# Edits to a nanobody directed at ribosomal protein eL22

The starting design was a nanobody (VHH) modelled against the large ribosomal subunit protein eL22. Every structure and binding outcome described here came from computation, and none was measured.

Target sequence: MAPVKKTVTKGSKKKKQLLKFTLDCTHPVEDGIMDAANFEQFLHDRIKVNGKVGNLGGGVVSIERSKSKITVSSEVPFSKRYLKYLTKKYLKKNNLRDWLRVVANSKESYELRYFQINQDEEEEEDED

Starting nanobody: QWQLVESGGGLVQAGGSLRLSCTASGRTEGSIFMGWYRQTAGNEREWVAFISYKGNTNYADSVKGRFTISRDNAKNTVYLQMNSLKPEDTAVYYCARFVVYSGSPRAHIYWGQGTPVTVSS

This is the structural model for those sequences.
């Protein structure tokens, strides 16, 4: 299983084959309108691997939560857009879509942000 | 400048009902929703319900089916109808208004003064 090679310190580093995406839920969680553990469980239950949900492909996908940040790691193809899609579904299910948007803040991360009401906002037009 | 004024709290027996009101004044630019929180002594404020400017609502699990949030946009007023009250609902209820300012990635939460609700058994 030593994917690339061991580090010189015998440390660790098998990030080259590992897809990693982070979603920062800090704002709504700190405001008390979103439960990070509940969202983590939603992702666990809804991520589909090889046509099956609920078991993260037997471990080829993993989910970690550090306070209000959720990291999804995958040894198999997993798109950043798929994470956005699932996150939008969660927001809609919890009636948070009216004021929260899933905003990309890097190639490998998203953030939940509030939006201004008086802006013309096309976030509801799914480009997904 | 803005202010939030709550009313409607009081003493009620378990199984009873109360209706809270919260009137917001001041600038509405940037407001994304209003809602209610509650707080018991020694604990952090707990979210109860919110309503968006489009009228969409959501509730904490502990109050679903018993509480109803509504708004009157013309009066900039939000109501919380609380039915089937339980002693566990005893708290100070705070109106909250979420406002997003230009250039800020987060909402600011503005609070009312709080209105006490006591549910006796």
């Amino acid at each position: 299983m030593a994917p690339v090679k061991k580090t010189v310190t015998k440390g660790s580093k098998k990030k080259k084959q590992l897809l990693k995406f982070t979603l920062d839920c800090t704002h709504p969680v700190e405001d008390g309108i979103m439960d990070a553990a509940n969202f983590e469980q939603f992702l666990h239950d809804r991520i589909k691997v090889n046509g099956k949900v609920g078991n993260l492909g037997g471990g080829v996908v993993s989910i970690e939560r550090s306070k209000s940040k959720i990291t999804v790691s995958s040894e198999v193809p997993f798109s950043k857009r798929y994470l956005k899609y699932l996150t939008k579904k969660y927001l809609k299910k919890n009636n948070l879509r009216d004021w929260l948007r899933v905003v990309a803040n890097s190639k490998e991360s998203y953030e939940l942000r509030y939006f201004q009401i008086n802006q013309d906002e096309e976030e509801e037009e799914d480009e997904d | 400048q803005w202010q939030l004024v709550e009313s409607g709290g009081g003493l009620v027996q378990a199984g009873g009902s109360l209706r809270l009101s919260c009137t917001a004044s001041g600038r509405t630019e940037g407001s994304i929703f209003m809602g209610w929180y509650r707080q018991t002594a020694g604990n952090e404020r707990e979210w109860v319900a919110f309503i968006s400017y489009k009228g969409n609502t959501n509730y904490a699990d502990s109050v679903k089916g018993r509480f109803t949030i509504s708004r009157d946009n013309a009066k900039n007023t939000v109501y919380l109808q609380m039915n089937s009250l339980k002693p566990e609902d005893t708290a100070v209820y705070y109106c909250a208004r979420f406002v997003v300012y230009s250039g800020s990635p987060r909402a600011h939460i503005y609070w009312g003064q709080g209105t006490p609700v006591t549910v006796s058994s």

Residues were numbered sequentially along each chain, not by an antibody scheme. The binder's Ile32 and Phe33 (CDR1) and Phe50 (CDR2) gathered around target Trp99. In CDR2, Ser52 and Asn56 hydrogen-bonded to target Asp98, while Thr57 and Asn58 bonded to target Asn95 and Asn94, respectively. CDR3 lay along target Arg113 to Gln116 and reached the helix bearing target His27 and Asp31. From the framework, Tyr37 bonded to the backbone of target Asp31, and Trp47 rested against target Ile33. Each candidate was made from, and compared with, the incumbent, meaning the best design up to that point.

(1) Thr57Ser, in CDR2, left predicted affinity essentially unchanged. Both residues hydrogen-bonded to target Asn95 through their backbone, so the threonine methyl group appeared dispensable. The starting design remained the incumbent.

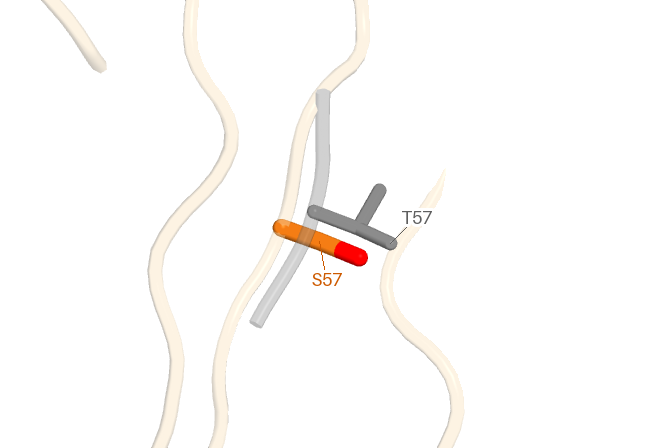
Thr57Ser is shown with the old side chain in gray and the new one in orange; target residues, blue in close-ups, were too distant to be drawn here. Dashes in these pictures mark polar contacts in a single prediction; the text counts only contacts that most of the models share.

(2) Phe33Ala, in CDR1, was expected to enhance affinity. Phenylalanine had touched target Ile33 and Trp99, whereas alanine kept only Trp99. Binder Phe98 now also reached that tryptophan, although binder Ser52 lost contact with it and binder Arg106 lost its salt bridge to target Asp31. Removing a bulky ring may have let Trp99 settle more comfortably against the binder. The edit was carried forward.

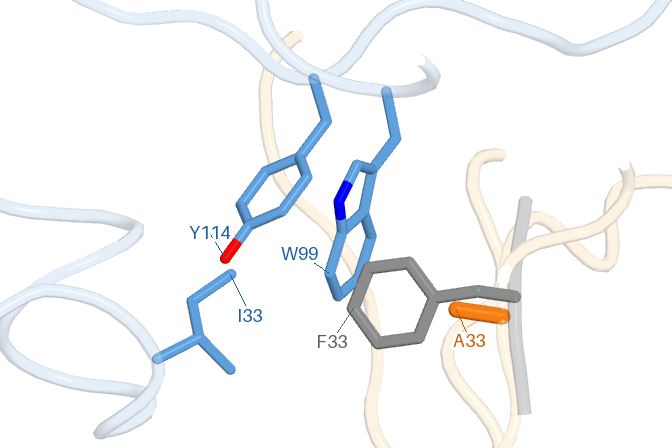
Phe33Ala is shown with target Ile33, Trp99 and Tyr114.

(3) With Asn56Ser, in CDR2, the modelled interface improved. Serine preserved the hydrogen bond to target Asp98 but lay against target Asn95, where asparagine had lain against Asp98. Elsewhere, a backbone hydrogen bond that the incumbent made between binder Pro105 and target Tyr114 disappeared. The shorter hydrogen-bond donor plausibly fitted this target loop better, and the candidate became the incumbent.

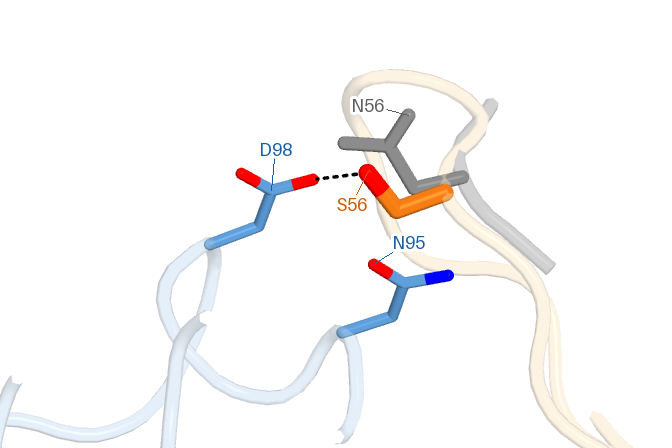
Asn56Ser is shown beside target Asn95 and Asp98.

(4) The candidate carrying Ile32Tyr, in CDR1, was predicted to bind far more weakly. Isoleucine had nestled among target Trp99, Tyr114, Gln116 and Ile117, while tyrosine found no lasting contact. The long, flat ring probably could not occupy a space suited to a compact, branched side chain. Ile32 was retained.

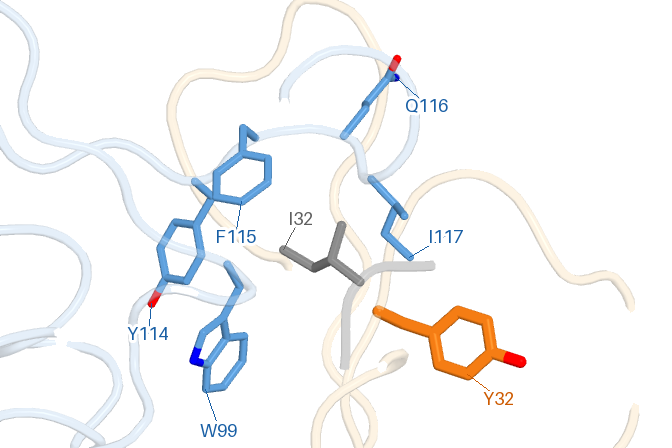
Ile32Tyr is shown with target Trp99 and Tyr114 through Ile117.

(5) For Ile32Trp, at the same position, the predicted effect was strongly negative. Of isoleucine's partners, tryptophan kept only target Ile117. Together with the tyrosine result, this suggested that hydrophobic character was insufficient without the appropriate size and shape. The edit was discarded.

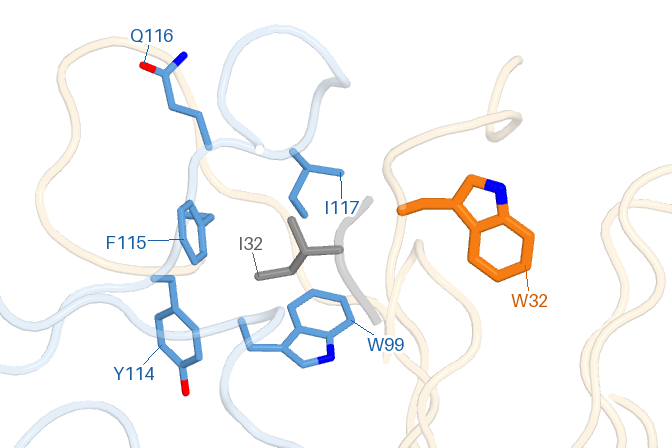
Ile32Trp is shown with target Trp99, Tyr114, Phe115, Gln116 and Ile117.

(6) Tyr101Pro, in CDR3, was expected to reduce affinity. Both residues merely grazed target Gln116, so the contacts did not explain the loss. Proline restricts backbone geometry and lacks an amide hydrogen, which may have disturbed the loop beside the interface residue Val100 of the binder. The incumbent stood.

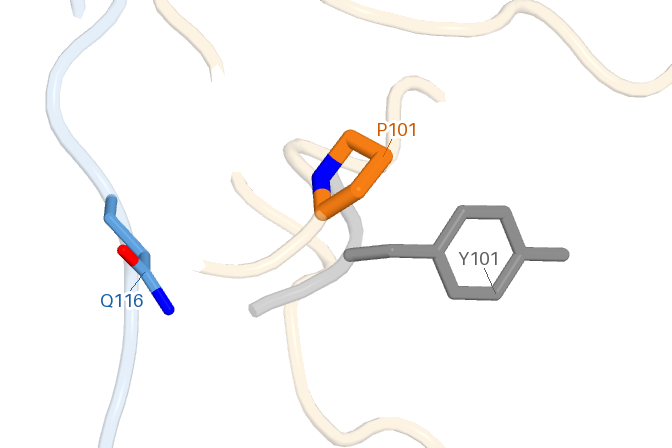
Tyr101Pro is shown near target Gln116.

(7) With Thr57Ala, in CDR2, the modelled interface deteriorated. The backbone hydrogen bond to target Asn95 survived, and binder Pro105 even regained its backbone bond to target Tyr114, so the contacts offered no clear cause. Because serine had been tolerated, a hydroxyl here may have helped to support the shape of CDR2. Threonine was kept.

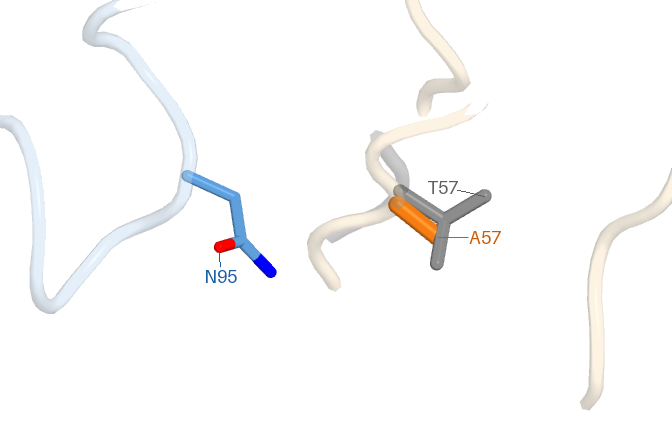
Thr57Ala is shown with target Asn95.

(8) Ser104Thr, in CDR3, had a neutral predicted effect. Serine had only brushed target Arg113, and threonine made no persistent contact, consistent with a position that contributed little to the interface. The edit was not adopted.

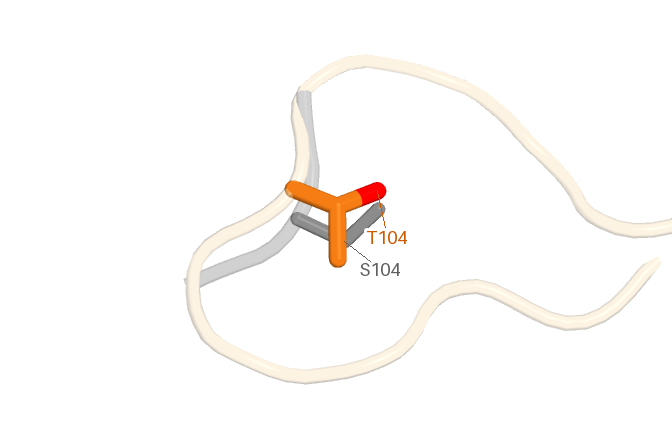
Ser104Thr is shown with no target residue near enough to be drawn.

(9) The Tyr101Arg candidate, edited in CDR3, was predicted to bind about as tightly as the incumbent. Arginine gave up the faint contact with target Gln116 and found no stable partner, while binder Lys54 came to rest on target Ile117. The aromatic ring seemed unnecessary, but the incumbent was unchanged.

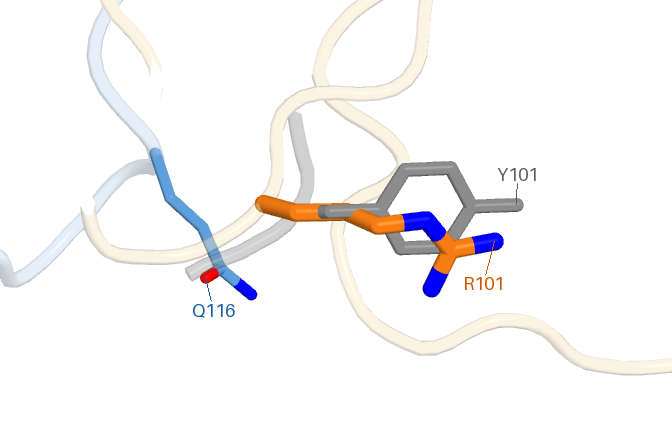
Tyr101Arg is shown beside target Gln116.

(10) Pro105Tyr, in CDR3, was expected neither to enhance nor to reduce affinity. Tyrosine maintained the packing against target Arg113 and added a backbone-to-backbone hydrogen bond with target Tyr114. Proline had formed that bond in other candidates, so it was not a particular benefit of tyrosine. Pro105 stayed.

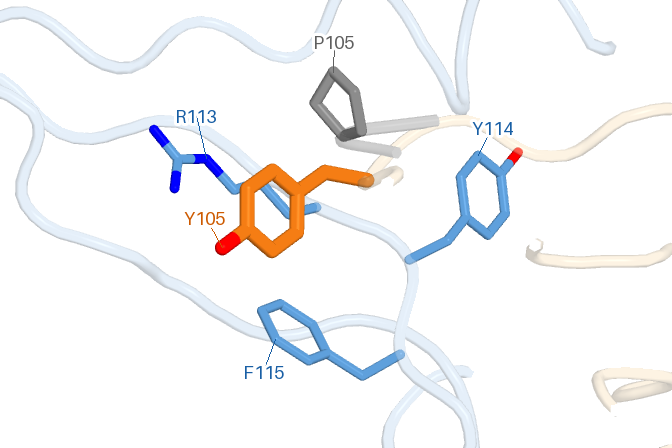
Pro105Tyr is shown with target Arg113, Tyr114 and Phe115.

(11) Tyr101Lys, in CDR3, made no appreciable difference to predicted binding. Like arginine, lysine lost the light touch on target Gln116, and binder Lys54 again met target Ile117. Tolerance of both flexible, charged residues supported the inference that proline's penalty arose from the backbone. The candidate was set aside.

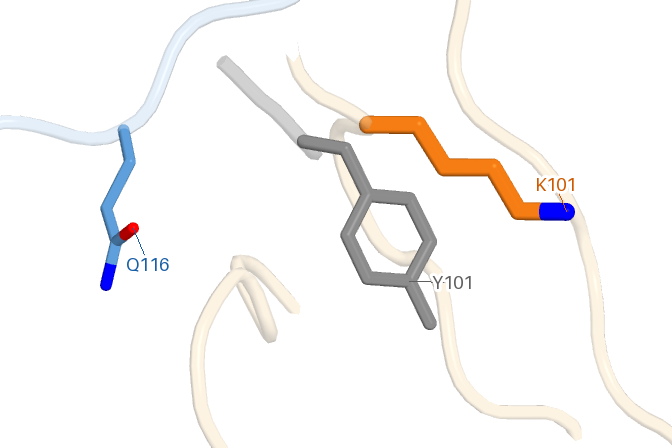
Tyr101Lys is shown with target Gln116.

(12) After Ser31Met, in CDR1, the modelled interface was about as favorable as before. Either residue only skimmed target Ile117, so the longer, more hydrophobic side chain apparently gained no useful packing. Serine was retained.

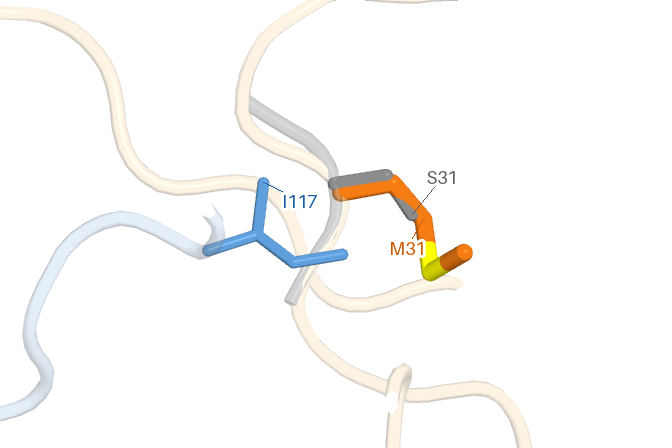
Ser31Met is shown near target Ile117.

(13) For Tyr53His, in CDR2, the predicted effect was negligible. Tyrosine had leaned on target Asp98 and Ile117, and the smaller histidine ring kept only Ile117. Packing against Asp98 from this position therefore seemed to matter little. The incumbent remained in place.

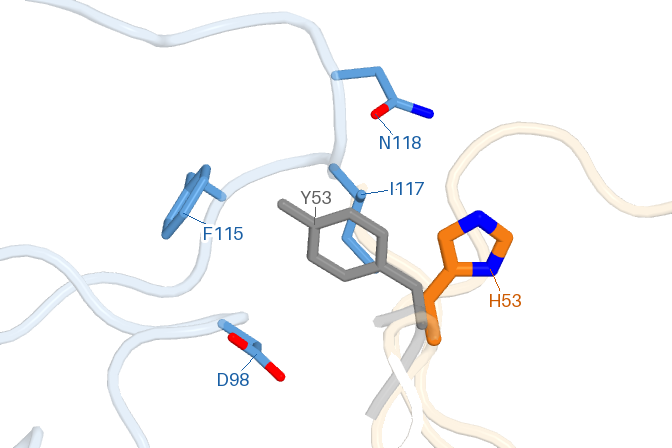
Tyr53His is shown with target Asp98, Phe115, Ile117 and Asn118.

(14) Pro105Ser, in CDR3, left expected affinity at about the incumbent's level. Serine still lay against target Arg113, and it added both a hydrogen bond to target His27 and the backbone bond to target Tyr114. New polar contacts replace bonds to water, which might explain why they brought no net benefit. The edit was not carried forward.

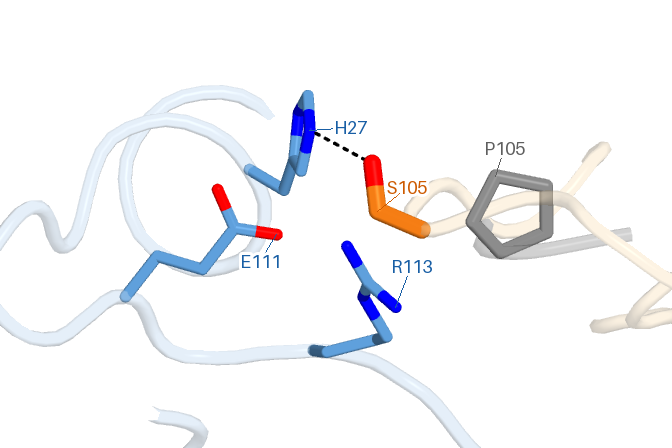
Pro105Ser is shown with target His27, Glu111 and Arg113.

(15) Asn58Ser, in CDR2, gave a candidate predicted to bind more weakly. Asparagine had hydrogen-bonded to the backbone of target Asn94, whereas serine made only glancing contact with target Asn94, Asn95 and Leu96. Serine was probably too short to span the gap, in contrast to position 56, where the same exchange had preserved a hydrogen bond. Asn58 was kept.

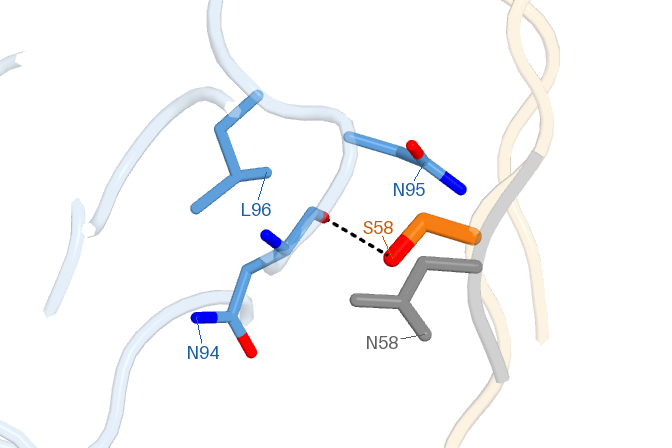
Asn58Ser is shown alongside target Asn94, Asn95 and Leu96.

(16) With Ser52Ile, in CDR2, the modelled interface deteriorated sharply. Serine had both touched and hydrogen-bonded to target Asp98. Isoleucine pressed against target Asp98 and Trp99 but had no hydroxyl to offer. Crowding a carboxylate with a nonpolar group while removing one of its partners probably cost much more than the added packing returned. The edit was rejected.

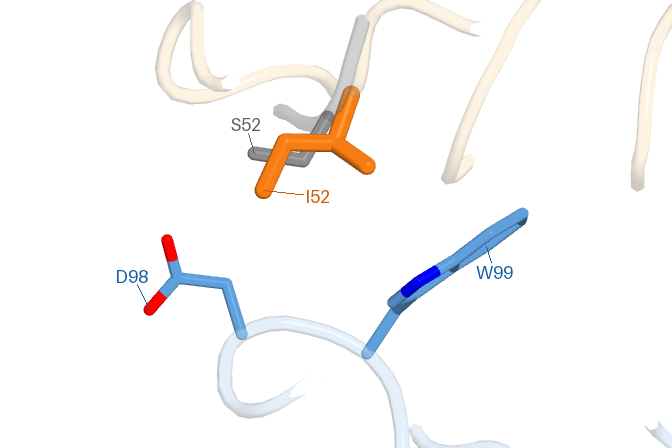
Ser52Ile is shown with target Asp98 and Trp99.

(17) The Tyr53Arg candidate, edited in CDR2, was predicted to bind more tightly. Tyrosine's packing against target Asp98 and Ile117 gave way to marginal contacts with target Ile117 and Asn118. Binder Lys54 gained contact with target Ile117, and binder Val100 lost contact with target Gln116. These shifts did not readily explain the gain, since the same Lys54 contact had accompanied neutral edits. Longer-range attraction to target Asp98 or the target's acidic tail was possible, although no salt bridge appeared. This candidate became the incumbent.

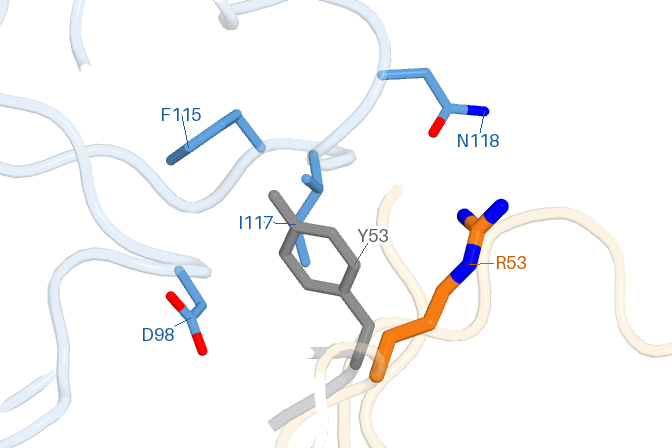
Tyr53Arg is shown with target Asp98, Phe115, Ile117 and Asn118.

The best design overall combined Phe33Ala, Tyr53Arg and Asn56Ser. It was predicted to bind far more tightly than the starting design, and its interface was modelled with confidence.

Final nanobody: QWQLVESGGGLVQAGGSLRLSCTASGRTEGSIAMGWYRQTAGNEREWVAFISRKGSTNYADSVKGRFTISRDNAKNTVYLQMNSLKPEDTAVYYCARFVVYSGSPRAHIYWGQGTPVTVSS

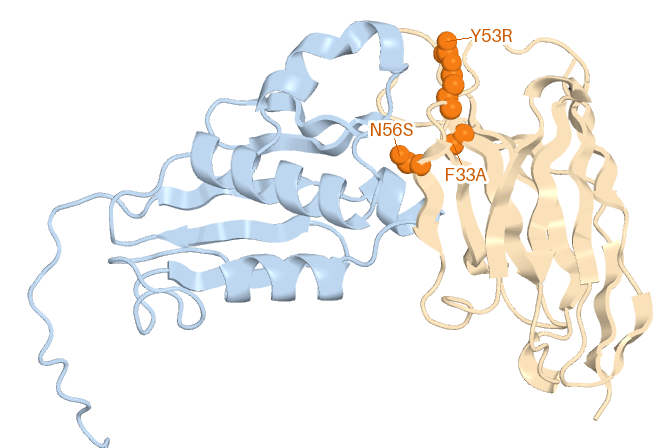
The whole final complex is shown with the target in pale blue, the binder in pale orange and the side chains that differed from the start as orange spheres.

Taken together, the predictions favored a closely fitted hydrophobic patch around target Trp99 and Tyr114. On the binder, this meant a compact, branched Ile32 and a small Ala33, accompanied by Phe50, Phe98, Val100 and Ala107. Those accompanying residues were never varied, nor were binder Tyr37, Trp47, Arg106 and Ile109, which met the target between His27 and Ile33, so their roles rested on contacts alone.

Along target Asn94 to Asp98, the predictions favored polar binder residues of suitable reach: small hydroxyl donors at 52 and 56 for target Asp98, threonine or serine at 57, and the longer asparagine at 58 for the backbone of target Asn94. Arginine was preferred at 53, for uncertain reasons. Binder positions 31, 101, 104 and 105 accepted some changes without predicted gain. The changes to avoid, according to the predictions, were above all large aromatics at 32 and a bulky nonpolar residue at 52, followed by removal of the hydroxyl at 57, a shorter side chain at 58 and proline at 101.